The target was the toxin FitB from Acidithiobacillus, possibly just one domain of it. The site was a mostly helical surface with adjoining loops, mixing hydrophobic and charged side chains.

Target sequence: MRYLLDTCVLSELVKKHPDPRVVTWVDERESVGFLSVLTLGDLQKGVAKLIDGDRRAMLQDWIDVDLRARFVGRILPVNEHIASAWGSIRCC

Starting antibody Fv: VH: QVQLKQSGAELVRPGASVKLSCKASGYTSTNNIINWLKKRPGQGLEWIARILPDDGAAYYNENFKDKATLTAEKSSSNVYMQLSSLTSEDSAVYFCARDEFTSPRGKYLGMAVWGTGTTVTVSS VL: DIVMTQSQKFMSTSGGDRVSITCKTSQNVKKFLAWFQQKPGQSPKLLIYSASNRHTGVSDRFTGSGSGTEFIFTISYAQSEDLADYFCHQLYNGNPTFGAGTKLELK

Folding the sequences together gives this model.
Amino acid sequence: MRYLLDTCVLSELVKKHPDPRVVTWVDERESVGFLSVLTLGDLQKGVAKLIDGDRRAMLQDWIDVDLRARFVGRILPVNEHIASAWGSIRCC
Amino acid sequence: QVQLKQSGAELVRPGASVKLSCKASGYTSTNNIINWLKKRPGQGLEWIARILPDDGAAYYNENFKDKATLTAEKSSSNVYMQLSSLTSEDSAVYFCARDEFTSPRGKYLGMAVWGTGTTVTVSS
Amino acid sequence: DIVMTQSQKFMSTSGGDRVSITCKTSQNVKKFLAWFQQKPGQSPKLLIYSASNRHTGVSDRFTGSGSGTEFIFTISYAQSEDLADYFCHQLYNGNPTFGAGTKLELK
């Protein structure tokens, strides 16, 4: 089963001390975890609103390099196709 | 431990094709992207392409899209690069290299694990 | 593609001295620049990632600095085992690209 990872899950993974239950869930499903371009857009908007410039720069770098490298080939343009065959998890 | 084993040196004629192999061994709990690179004396490394062995998707440098073809054999942990229509300009050492992260959720290191290289000599 | 320029092709050392190698990039790569060492007949070895972080097992004699478009790699006390080719590599955007290298030689 393939999964769309939402903004809440990804935001948890980037924390200094992420919830180990979320970390384990994602690690067990690494090869079947996908992002949508809408999720990337949500992350970009959230980062742009951060007041702390150091944190904002760090998270922007994480999106631009680390996240994109990790999900090469697994970033979807739309939530299509049945979509009924896709699972998702919401952590917020 | 991850190790990349590359096939042996190739001596080939102009116009021929050659298929180079790169075998990953060891633990593969992270992204398994394999890159191929070209090194000629006096020049910097040139990135040719990368392949995601799990589904066989490959992404090419535009300058090599008509020269190189990447394939993967998931059952044996082999990736291959075929170079076609060889000329003297294709004489080089070819490396495979795997993308790495500092940890499963860590920073992207880029190409931290390298094969030993395969020398291709194209001679008439 | 982002062009990586190492203006010095060769550098000499008498041993024990400080050696610095510069890499300039055609576009801002923020801190996403790596330094590699390559000895004759060997594969490249990652020394520095993210401009200034030493890769696991790399001597603290090797340091990196800079951000944006200009980066410096330094060997604080050059030794004979440091005789090699050193090149920079960007992993920020577009195709991966590499400097042509700076060869460290014995004087």
């Amino acid at each position: 089963m393939r999964y769309l990872l939402d903004t809440c899950v990804l935001s948890e993974l980037v924390k200094k001390h992420p919830d180990p239950r979320v970390v384990t869930w994602v690690d067990e499903r690494e090869s079947v975890g996908f992002l949508s371009v809408l999720t990337l857009g949500d992350l970009q908007k959230g980062v742009a609103k951060l007041i702390d410039g150091d944190r904002r720069a760090m998270l922007q770098d994480w999106i631009d390099v680390d996240l994109r490298a990790r999900f090469v080939g697994r970033i979807l343009p739309v939530n299509e196709h049945i979509a009924s065959a896709w699972g998702s998890i919401r952590c917020c | 431990q991850v190790q990349l084993k590359q096939s042996g040196a190739e001596l080939v004629r102009p116009g021929a094709s050659v298929k180079l192999s790169c075998k990953a061994s060891g633990y593969t709990s992270t992204n398994n992207i394999i890159n191929w690179l070209k090194k000629r004396p006096g020049q910097g490394l040139e990135w040719i392409a990368r392949i995601l062995p799990d589904d066989g998707a490959a992404y090419y440098n535009e300058n090599f899209k008509d020269k190189a073809t990447l394939t993967a054999e998931k059952s044996s942990s082999n990736v291959y690069m075929q170079l076609s229509s060889l000329t003297s300009e294709d004489s080089a050492v070819y490396f495979c290299a795997r993308d790495e992260f500092t940890s499963p959720r860590g920073k992207y290191l880029g190409m931290a694990v390298w094969g030993t290289g395969t020398t291709v000599t194209v001679s008439s | 593609d982002i062009v990586m320029t190492q203006s010095q092709k060769f550098m000499s050392t008498s041993g024990g001295d400080r050696v610095s190698i510069t890499c300039k990039t055609s576009q801002n790569v923020k801190k996403f620049l790596a330094w590699f060492q390559q000895k004759p007949g060997q594969s490249p070895k990652l020394l520095i990632y993210s401009a200034s972080n030493r890769h696991t097992g790399v001597s603290d004699r090797f340091t990196g600095s800079g951000s944006g478009t200009e980066f410096i790699f330094t060997i604080s006390y050059a030794q004979s085992e440091d005789l090699a080719d050193y090149f920079c590599h960007q992993l920020y955007n577009g195709n991966p690209t590499f400097g042509a290298g700076t060869k460290l030689e014995l004087k």

Binder residues carry HC (heavy chain) or LC (light chain), and unmarked residues belong to the target. Numbering runs sequentially along each chain rather than by an antibody scheme. Every structure here was modelled and every binding outcome predicted from those models, with nothing measured.

At the start, the third heavy-chain loop, CDR-H3, lay across Val65, Asp66, Ala69 and Arg70 and reached Leu13 and Val23. HC Ile33 and HC Leu52 rested against Val72, while the light chain met Asp61, Asp64 and Val65. Each step altered the best design so far, called the incumbent.

## Step 1: HC 59 and 108

Threonine went in place of HC Tyr59, which grazed Val72 and Gly73, and arginine in place of HC Tyr108, which covered Val65, Asp66 and Ala69. The prediction was a worse binder, so the starting design stayed. No reliable pose emerged, but arginine may have suited that partly nonpolar patch poorly.

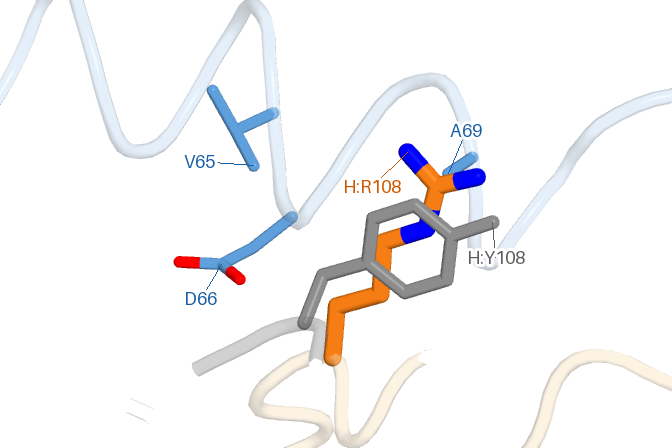
Arginine (orange) in place of HC Tyr108 (gray), with target residues Val65, Asp66 and Ala69 in blue. The close-ups each come from a single predicted structure, whose polar contacts are dashed; only those that persist from model to model count as bonds in the text.

## Step 2: HC 106 and LC 30

Tyrosine went in place of HC Gly106, which brushed Asp66, and arginine in place of LC Lys30, which formed salt bridges with Asp61 and Asp64. With both made, binding was likely to be better, and this became the incumbent.

The pose shifted, and the new ring settled against Leu13, Arg70 and Phe71, while HC Pro104 traded its backbone hydrogen bond to Arg70 for contact with Val23. LC Arg30 kept the salt bridges. Added hydrophobic burial plausibly helped, though neither substitution was tested alone.

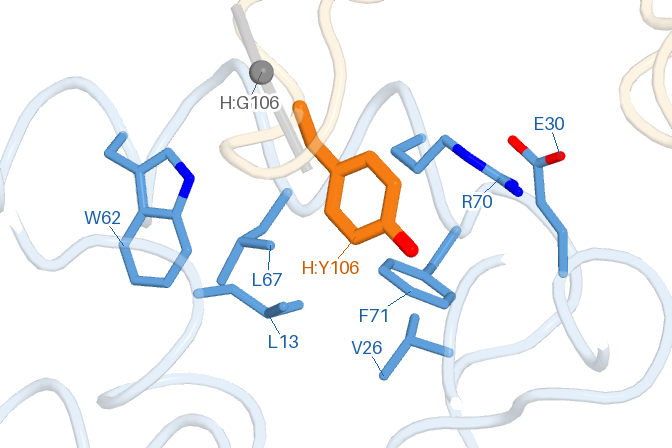
Tyrosine in place of HC Gly106 near Leu13, Arg70 and Phe71, with the old binder laid onto the new pose.

## Step 3: HC 105 and 108

Methionine went in place of HC Arg105, which made a backbone hydrogen bond to Trp62, and phenylalanine in place of HC Tyr108, which lay on Asp66 and Ala69. Predicted affinity was similar to the incumbent's, and neither was kept. Methionine added contacts with Val14, Met58 and Trp62, and phenylalanine preserved the old ones. The contacts did not explain why extra packing brought no gain.

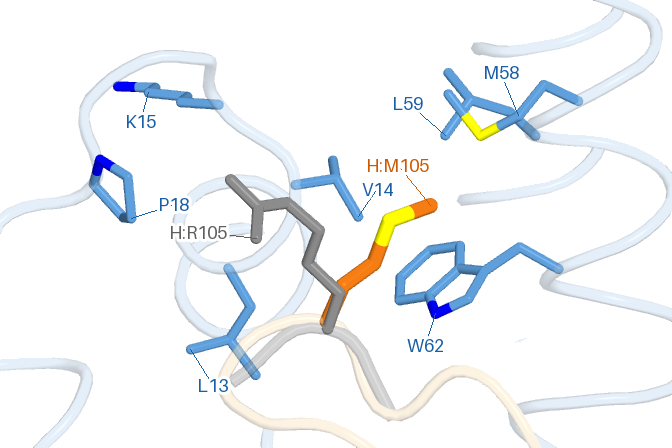
Methionine in place of HC Arg105, near Val14, Met58 and Trp62.

## Step 4: HC 52 and 106, LC 91

This step put glycine in place of HC Leu52 (against Val72), serine in place of HC Tyr106 (against Leu13, Arg70 and Phe71) and aspartate in place of LC Leu91 (grazing Val65). The variant was predicted to be far less able to bind and was dropped. It could not be placed with confidence, perhaps because so much nonpolar surface had gone.

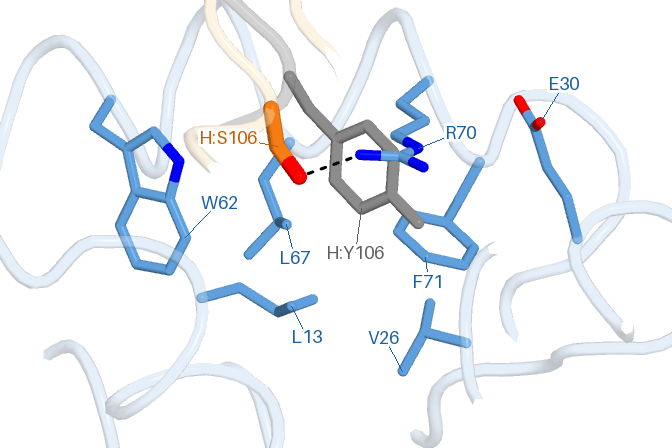
Serine in place of HC Tyr106, near Leu13, Arg70 and Phe71.

## Step 5: HC 31, 105 and 108

Histidine in place of HC Asn31, which leaned on Arg70, joined methionine in place of HC Arg105 and phenylalanine in place of HC Tyr108, whose contacts were as in step 3. Engagement was expected to be enhanced, and all three were carried forward.

Histidine touched Glu30 and Arg70 and hydrogen-bonded to the latter, while the other two behaved as before. Only histidine separated this variant from step 3, so its flat, polar ring probably supplied the gain in this setting.

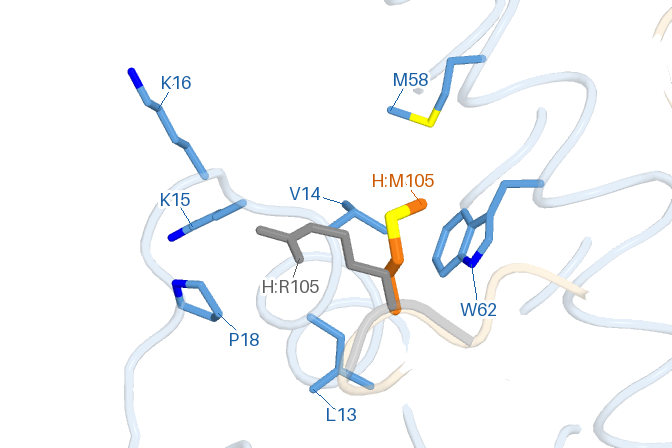
Methionine in place of HC Arg105, beside Val14, Met58 and Trp62.

## Step 6: HC 101, LC 30 and 91

Tyrosine went in place of HC Phe101 (on Ala69 and Arg70), LC Arg30 (paired with Asp61 and Asp64) and LC Leu91 (skimming Val65). The computed result was a far worse binder, and the incumbent stood. Without a dependable pose the cause was unclear, although tyrosine could not have replaced arginine's salt bridges.

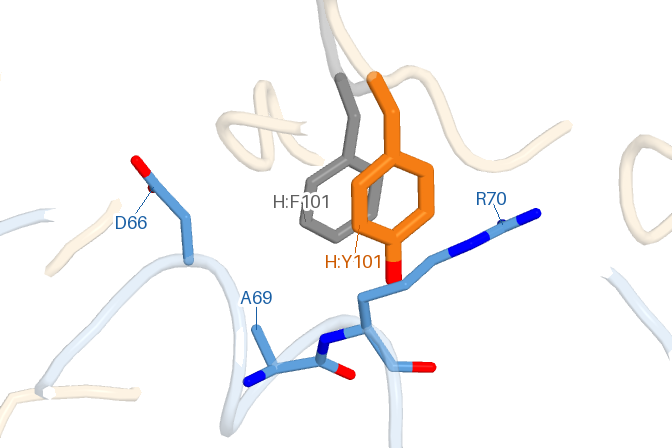
Tyrosine in place of HC Phe101, near Asp66, Ala69 and Arg70.

## Step 7: HC 108, LC 30 and 32

The substitutions were arginine in place of HC Phe108 (on Asp66 and Ala69), threonine in place of LC Arg30 (bridging Asp61 and Asp64) and histidine in place of LC Phe32 (on Asp61 and Val65). With these made, binding was likely to be much poorer, so none was retained. No convincing complex formed. Losing salt bridges while making two hydrophobic contacts polar may have loosened the hold on this helix.

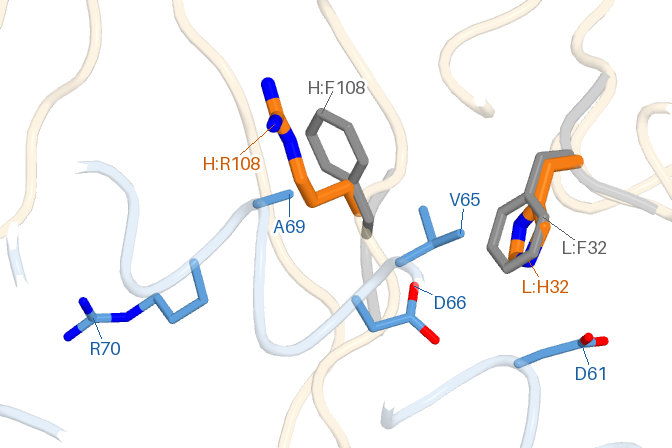
Histidine in place of LC Phe32 and arginine in place of HC Phe108 near Asp61, Val65 and Asp66, with the variant laid onto the earlier pose.

## Step 8: HC 105 and 106

Arginine returned in place of HC Met105, which contacted Val14, Met58 and Trp62, and glycine in place of HC Tyr106, which contacted Leu13, Val26, Arg70 and Phe71. Modelled affinity was far lower than that of the incumbent, which remained.

The binder shifted, leaving arginine against Val23 and glycine with a backbone hydrogen bond to Arg70, and HC Lys107 lost its salt bridge to Asp66. The new contacts apparently could not repay the lost hydrophobic packing.

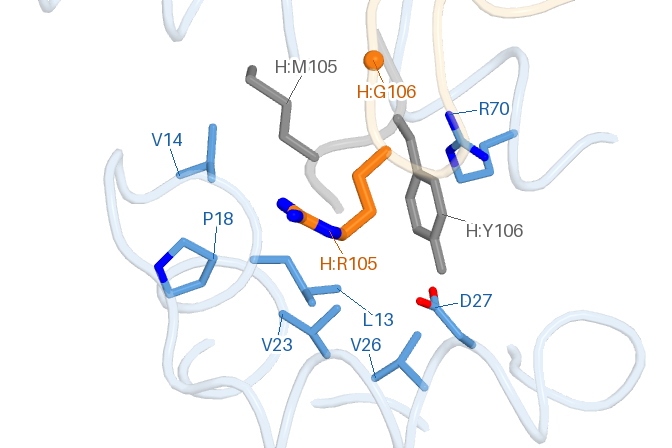
Arginine in place of HC Met105 and glycine in place of HC Tyr106, near Leu13, Val23 and Arg70.

## Step 9: HC 52, 53 and 108

Tyrosine went in place of both HC Leu52 (against Val72) and HC Phe108 (against Asp66 and Ala69), with methionine in place of HC Pro53, which had no lasting contact. The variant was predicted to be much less able to bind and was set aside. Its pose was uncertain. Earlier designs had accommodated HC Tyr108, so crowding or reshaping of CDR-H2 seemed the likelier cause.

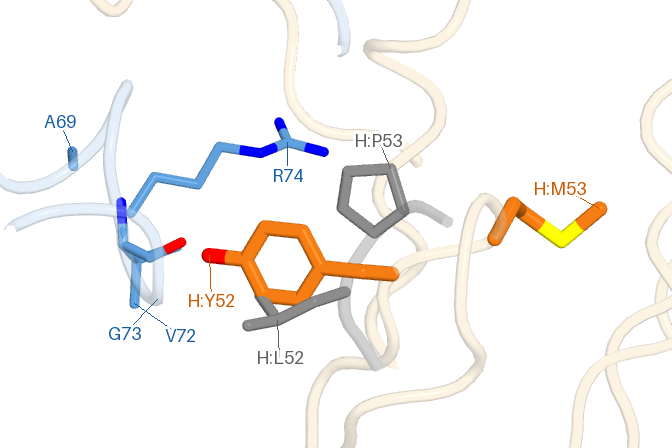
Tyrosine in place of HC Leu52 and methionine in place of HC Pro53 near Val72 and Arg74, with the variant laid onto the earlier pose.

## Step 10: HC 103 and 106, LC 30

This step tried tyrosine in place of HC Ser103 (grazing Asp27), glutamine in place of HC Tyr106 (among Leu13, Val26, Arg70 and Phe71) and tryptophan in place of LC Arg30 (paired with Asp61 and Asp64). Engagement was expected to be severely impaired, and the incumbent held. No trustworthy pose resulted, possibly because a packed ring and a complementary charge vanished together.

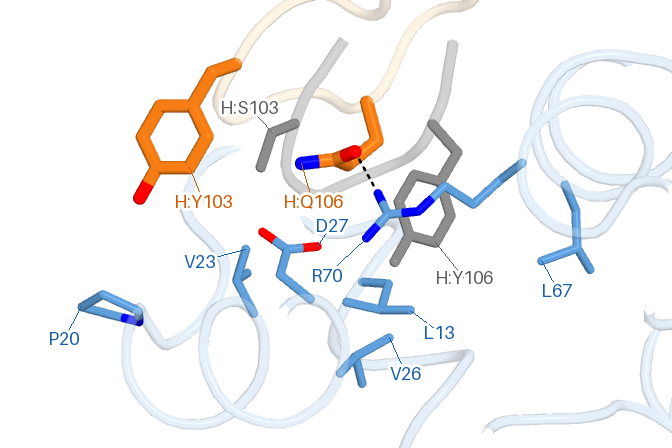
Glutamine in place of HC Tyr106 and tyrosine in place of HC Ser103, near Leu13, Val26 and Asp27.

## Step 11: HC 29, 106 and 108

Asparagine went in place of HC Ser29 (brushing Glu30), phenylalanine in place of HC Tyr106 (among Leu13, Val26, Arg70 and Phe71) and tyrosine in place of HC Phe108 (on Asp66 and Ala69). The prediction was essentially no change in binding, so the incumbent stayed. Asparagine hydrogen-bonded to Glu30, and both rings kept their partners, suggesting that the hydroxyls mattered little.

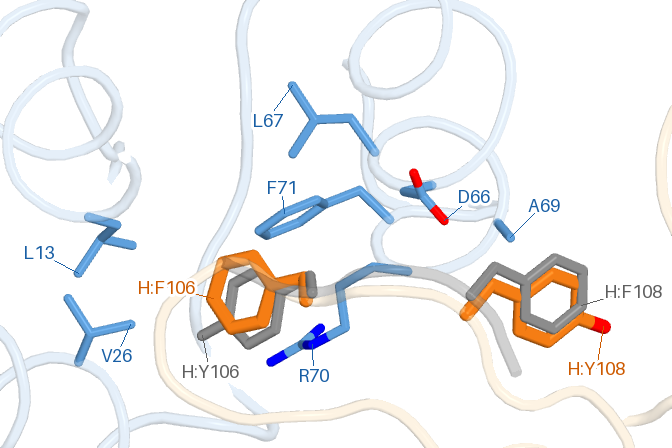
Phenylalanine in place of HC Tyr106 and tyrosine in place of HC Phe108, near Leu13, Asp66 and Phe71.

## Step 12: HC 31 and 106, LC 32

The substitutions were asparagine in place of HC His31 (on Glu30 and Arg70), glycine in place of HC Tyr106 (in the pocket by Leu13 and Phe71) and leucine in place of LC Phe32 (on Asp61 and Val65). With these made, binding was likely to be far poorer, and they were discarded.

Asparagine and glycine scarcely reached the target, and leucine kept only Val65. In a shifted pose, HC Met105 left Val14 and Met58 for Leu13 and Arg70, perhaps filling the vacated pocket at the expense of its own.

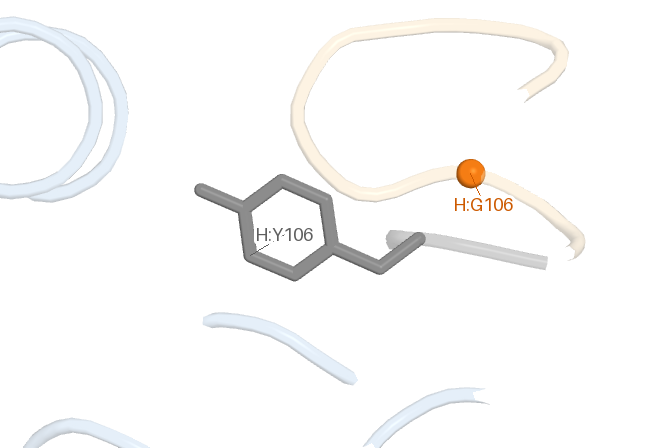
Glycine in place of HC Tyr106, with the old binder laid onto the new pose.

## Step 13: HC 31 and 105, LC 30

Asparagine went in place of HC His31 (on Glu30 and Arg70), phenylalanine in place of HC Met105 (on Val14, Met58 and Trp62) and lysine in place of LC Arg30 (bridging Asp61 and Asp64). Computed affinity fell far below the incumbent's, and nothing was kept.

Asparagine lacked the hydrogen bond to Arg70, phenylalanine packed only against Leu13 and Val14, and lysine paired with Asp61 alone. These conservative-looking substitutions each shed contacts, and the losses may have added up.

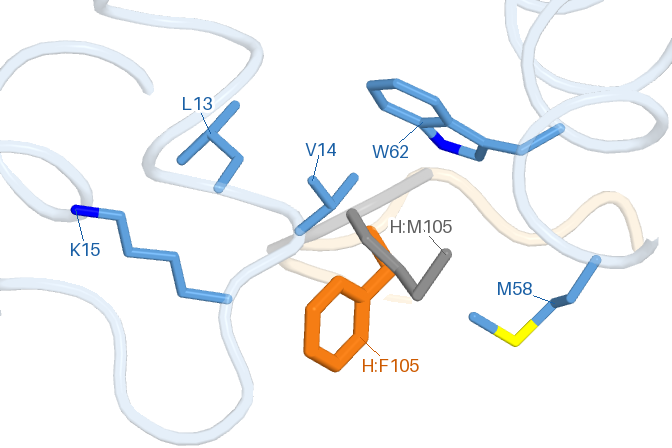
Phenylalanine in place of HC Met105, near Leu13, Val14, Met58 and Trp62.

## Step 14: HC 29 and 53, LC 32

This step put arginine in place of HC Ser29 (grazing Glu30), threonine in place of HC Pro53 (without steady contact) and methionine in place of LC Phe32 (on Asp61 and Val65). The variant was predicted to be better able to bind and became the incumbent.

Arginine took over contact with Glu30 from HC His31, though it lay near the like-charged Arg70. Methionine kept the ring's partners, and threonine found none. These contacts did not clearly explain the gain.

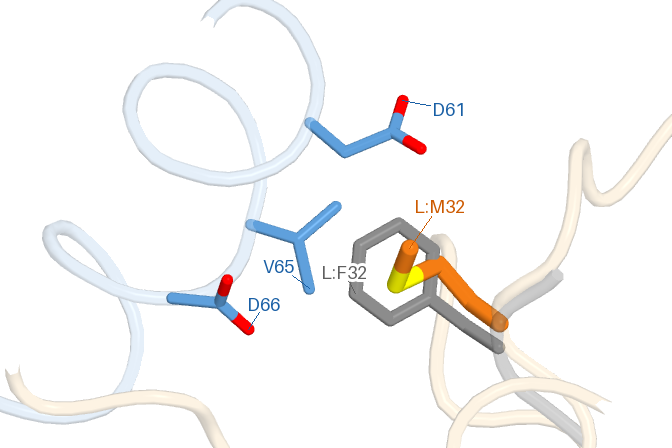
Methionine in place of LC Phe32, near Asp61, Val65 and Asp66.

## Step 15: HC 106 and 108

Glycine went in place of HC Tyr106, now against Arg70 and Phe71, and tyrosine in place of HC Phe108, still on Asp66 and Ala69. Engagement was expected to be greatly impaired, and the incumbent remained.

Glycine merely brushed Asp66, tyrosine added Val65, and HC Asp54 lost a salt bridge to Arg74. Since either ring had served at HC 108, emptying the pocket at HC 106 was the probable cause.

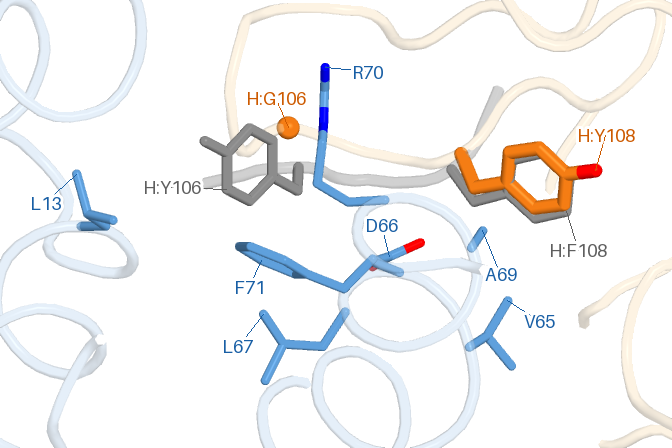
Tyrosine in place of HC Phe108 and glycine in place of HC Tyr106, near Val65, Asp66, Arg70 and Phe71.

## Step 16: HC 50 and 106, LC 91

Lysine went in place of HC Arg50 (without steady contact), phenylalanine in place of HC Tyr106 (against Arg70 and Phe71) and tyrosine in place of LC Leu91 (skimming Val65). The prediction was a better binder, and all three were kept.

Phenylalanine reached Leu13 and Val26 as well as Arg70 and Phe71, while lysine only grazed Val72 and tyrosine Val65. Fuller packing may have helped, but the same ring exchange accompanied no gain in step 11, so no single substitution could be credited.

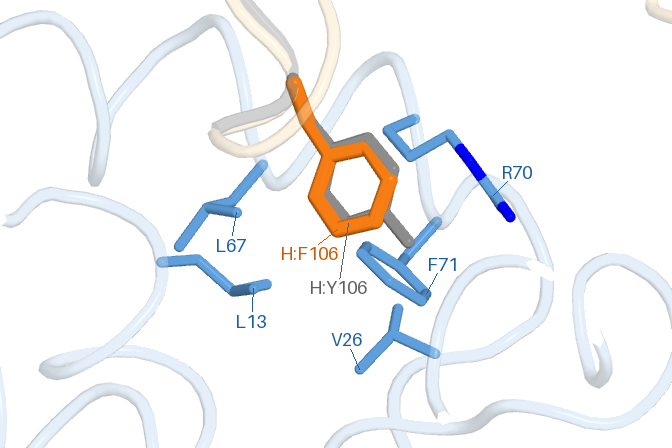
Phenylalanine in place of HC Tyr106, among Leu13, Val26, Arg70 and Phe71.

## What the predictions favored

The best design combined steps 2, 5, 14 and 16. It had a confidently modelled interface and was predicted to bind far better than the start.

Final sequence: VH: QVQLKQSGAELVRPGASVKLSCKASGYTRTHNIINWLKKRPGQGLEWIAKILTDDGAAYYNENFKDKATLTAEKSSSNVYMQLSSLTSEDSAVYFCARDEFTSPMFKFLGMAVWGTGTTVTVSS VL: DIVMTQSQKFMSTSGGDRVSITCKTSQNVRKMLAWFQQKPGQSPKLLIYSASNRHTGVSDRFTGSGSGTEFIFTISYAQSEDLADYFCHQYYNGNPTFGAGTKLELK

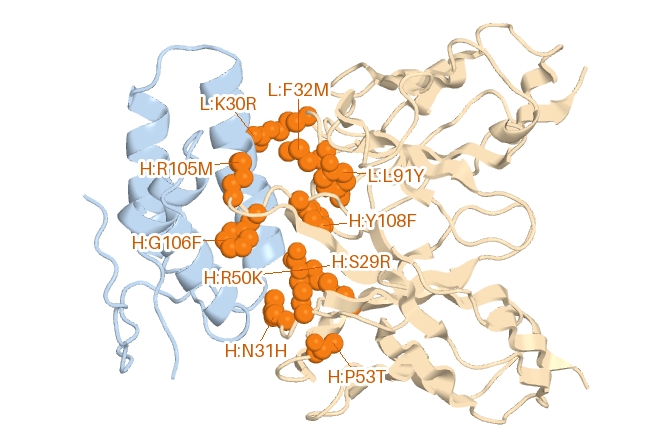
The final complex, with the target pale blue, the binder pale orange and side chains that differ from the start as orange spheres.

The predictions favored a hydrophobic CDR-H3, above all phenylalanine or tyrosine at HC 106 against Leu13, Val26, Arg70 and Phe71. Either ring suited HC 108 over Asp66 and Ala69, beside HC Phe101, and methionine at HC 105 fitted Val14, Met58 and Trp62, though without a demonstrated gain of its own. Nonpolar contacts continued with methionine or phenylalanine at LC 32 on Val65, and with HC Ile33, HC Leu52 and HC Tyr59 on Val72.

Around this core, the favored designs matched the target's charged groups: LC Arg30 with Asp61 and Asp64, HC Lys107 with Asp66, HC Arg29 with Glu30, HC Asp54 with Arg74, and HC His31 hydrogen-bonding to Arg70.

The predictions disfavored variants with glycine, serine or glutamine at HC 106, arginine at HC 108, an uncharged residue at LC 30, or glycine or tyrosine at HC 52. All of these came alongside other substitutions, so the best-supported warning was the most repeated one: avoid removing the aromatic ring at HC 106.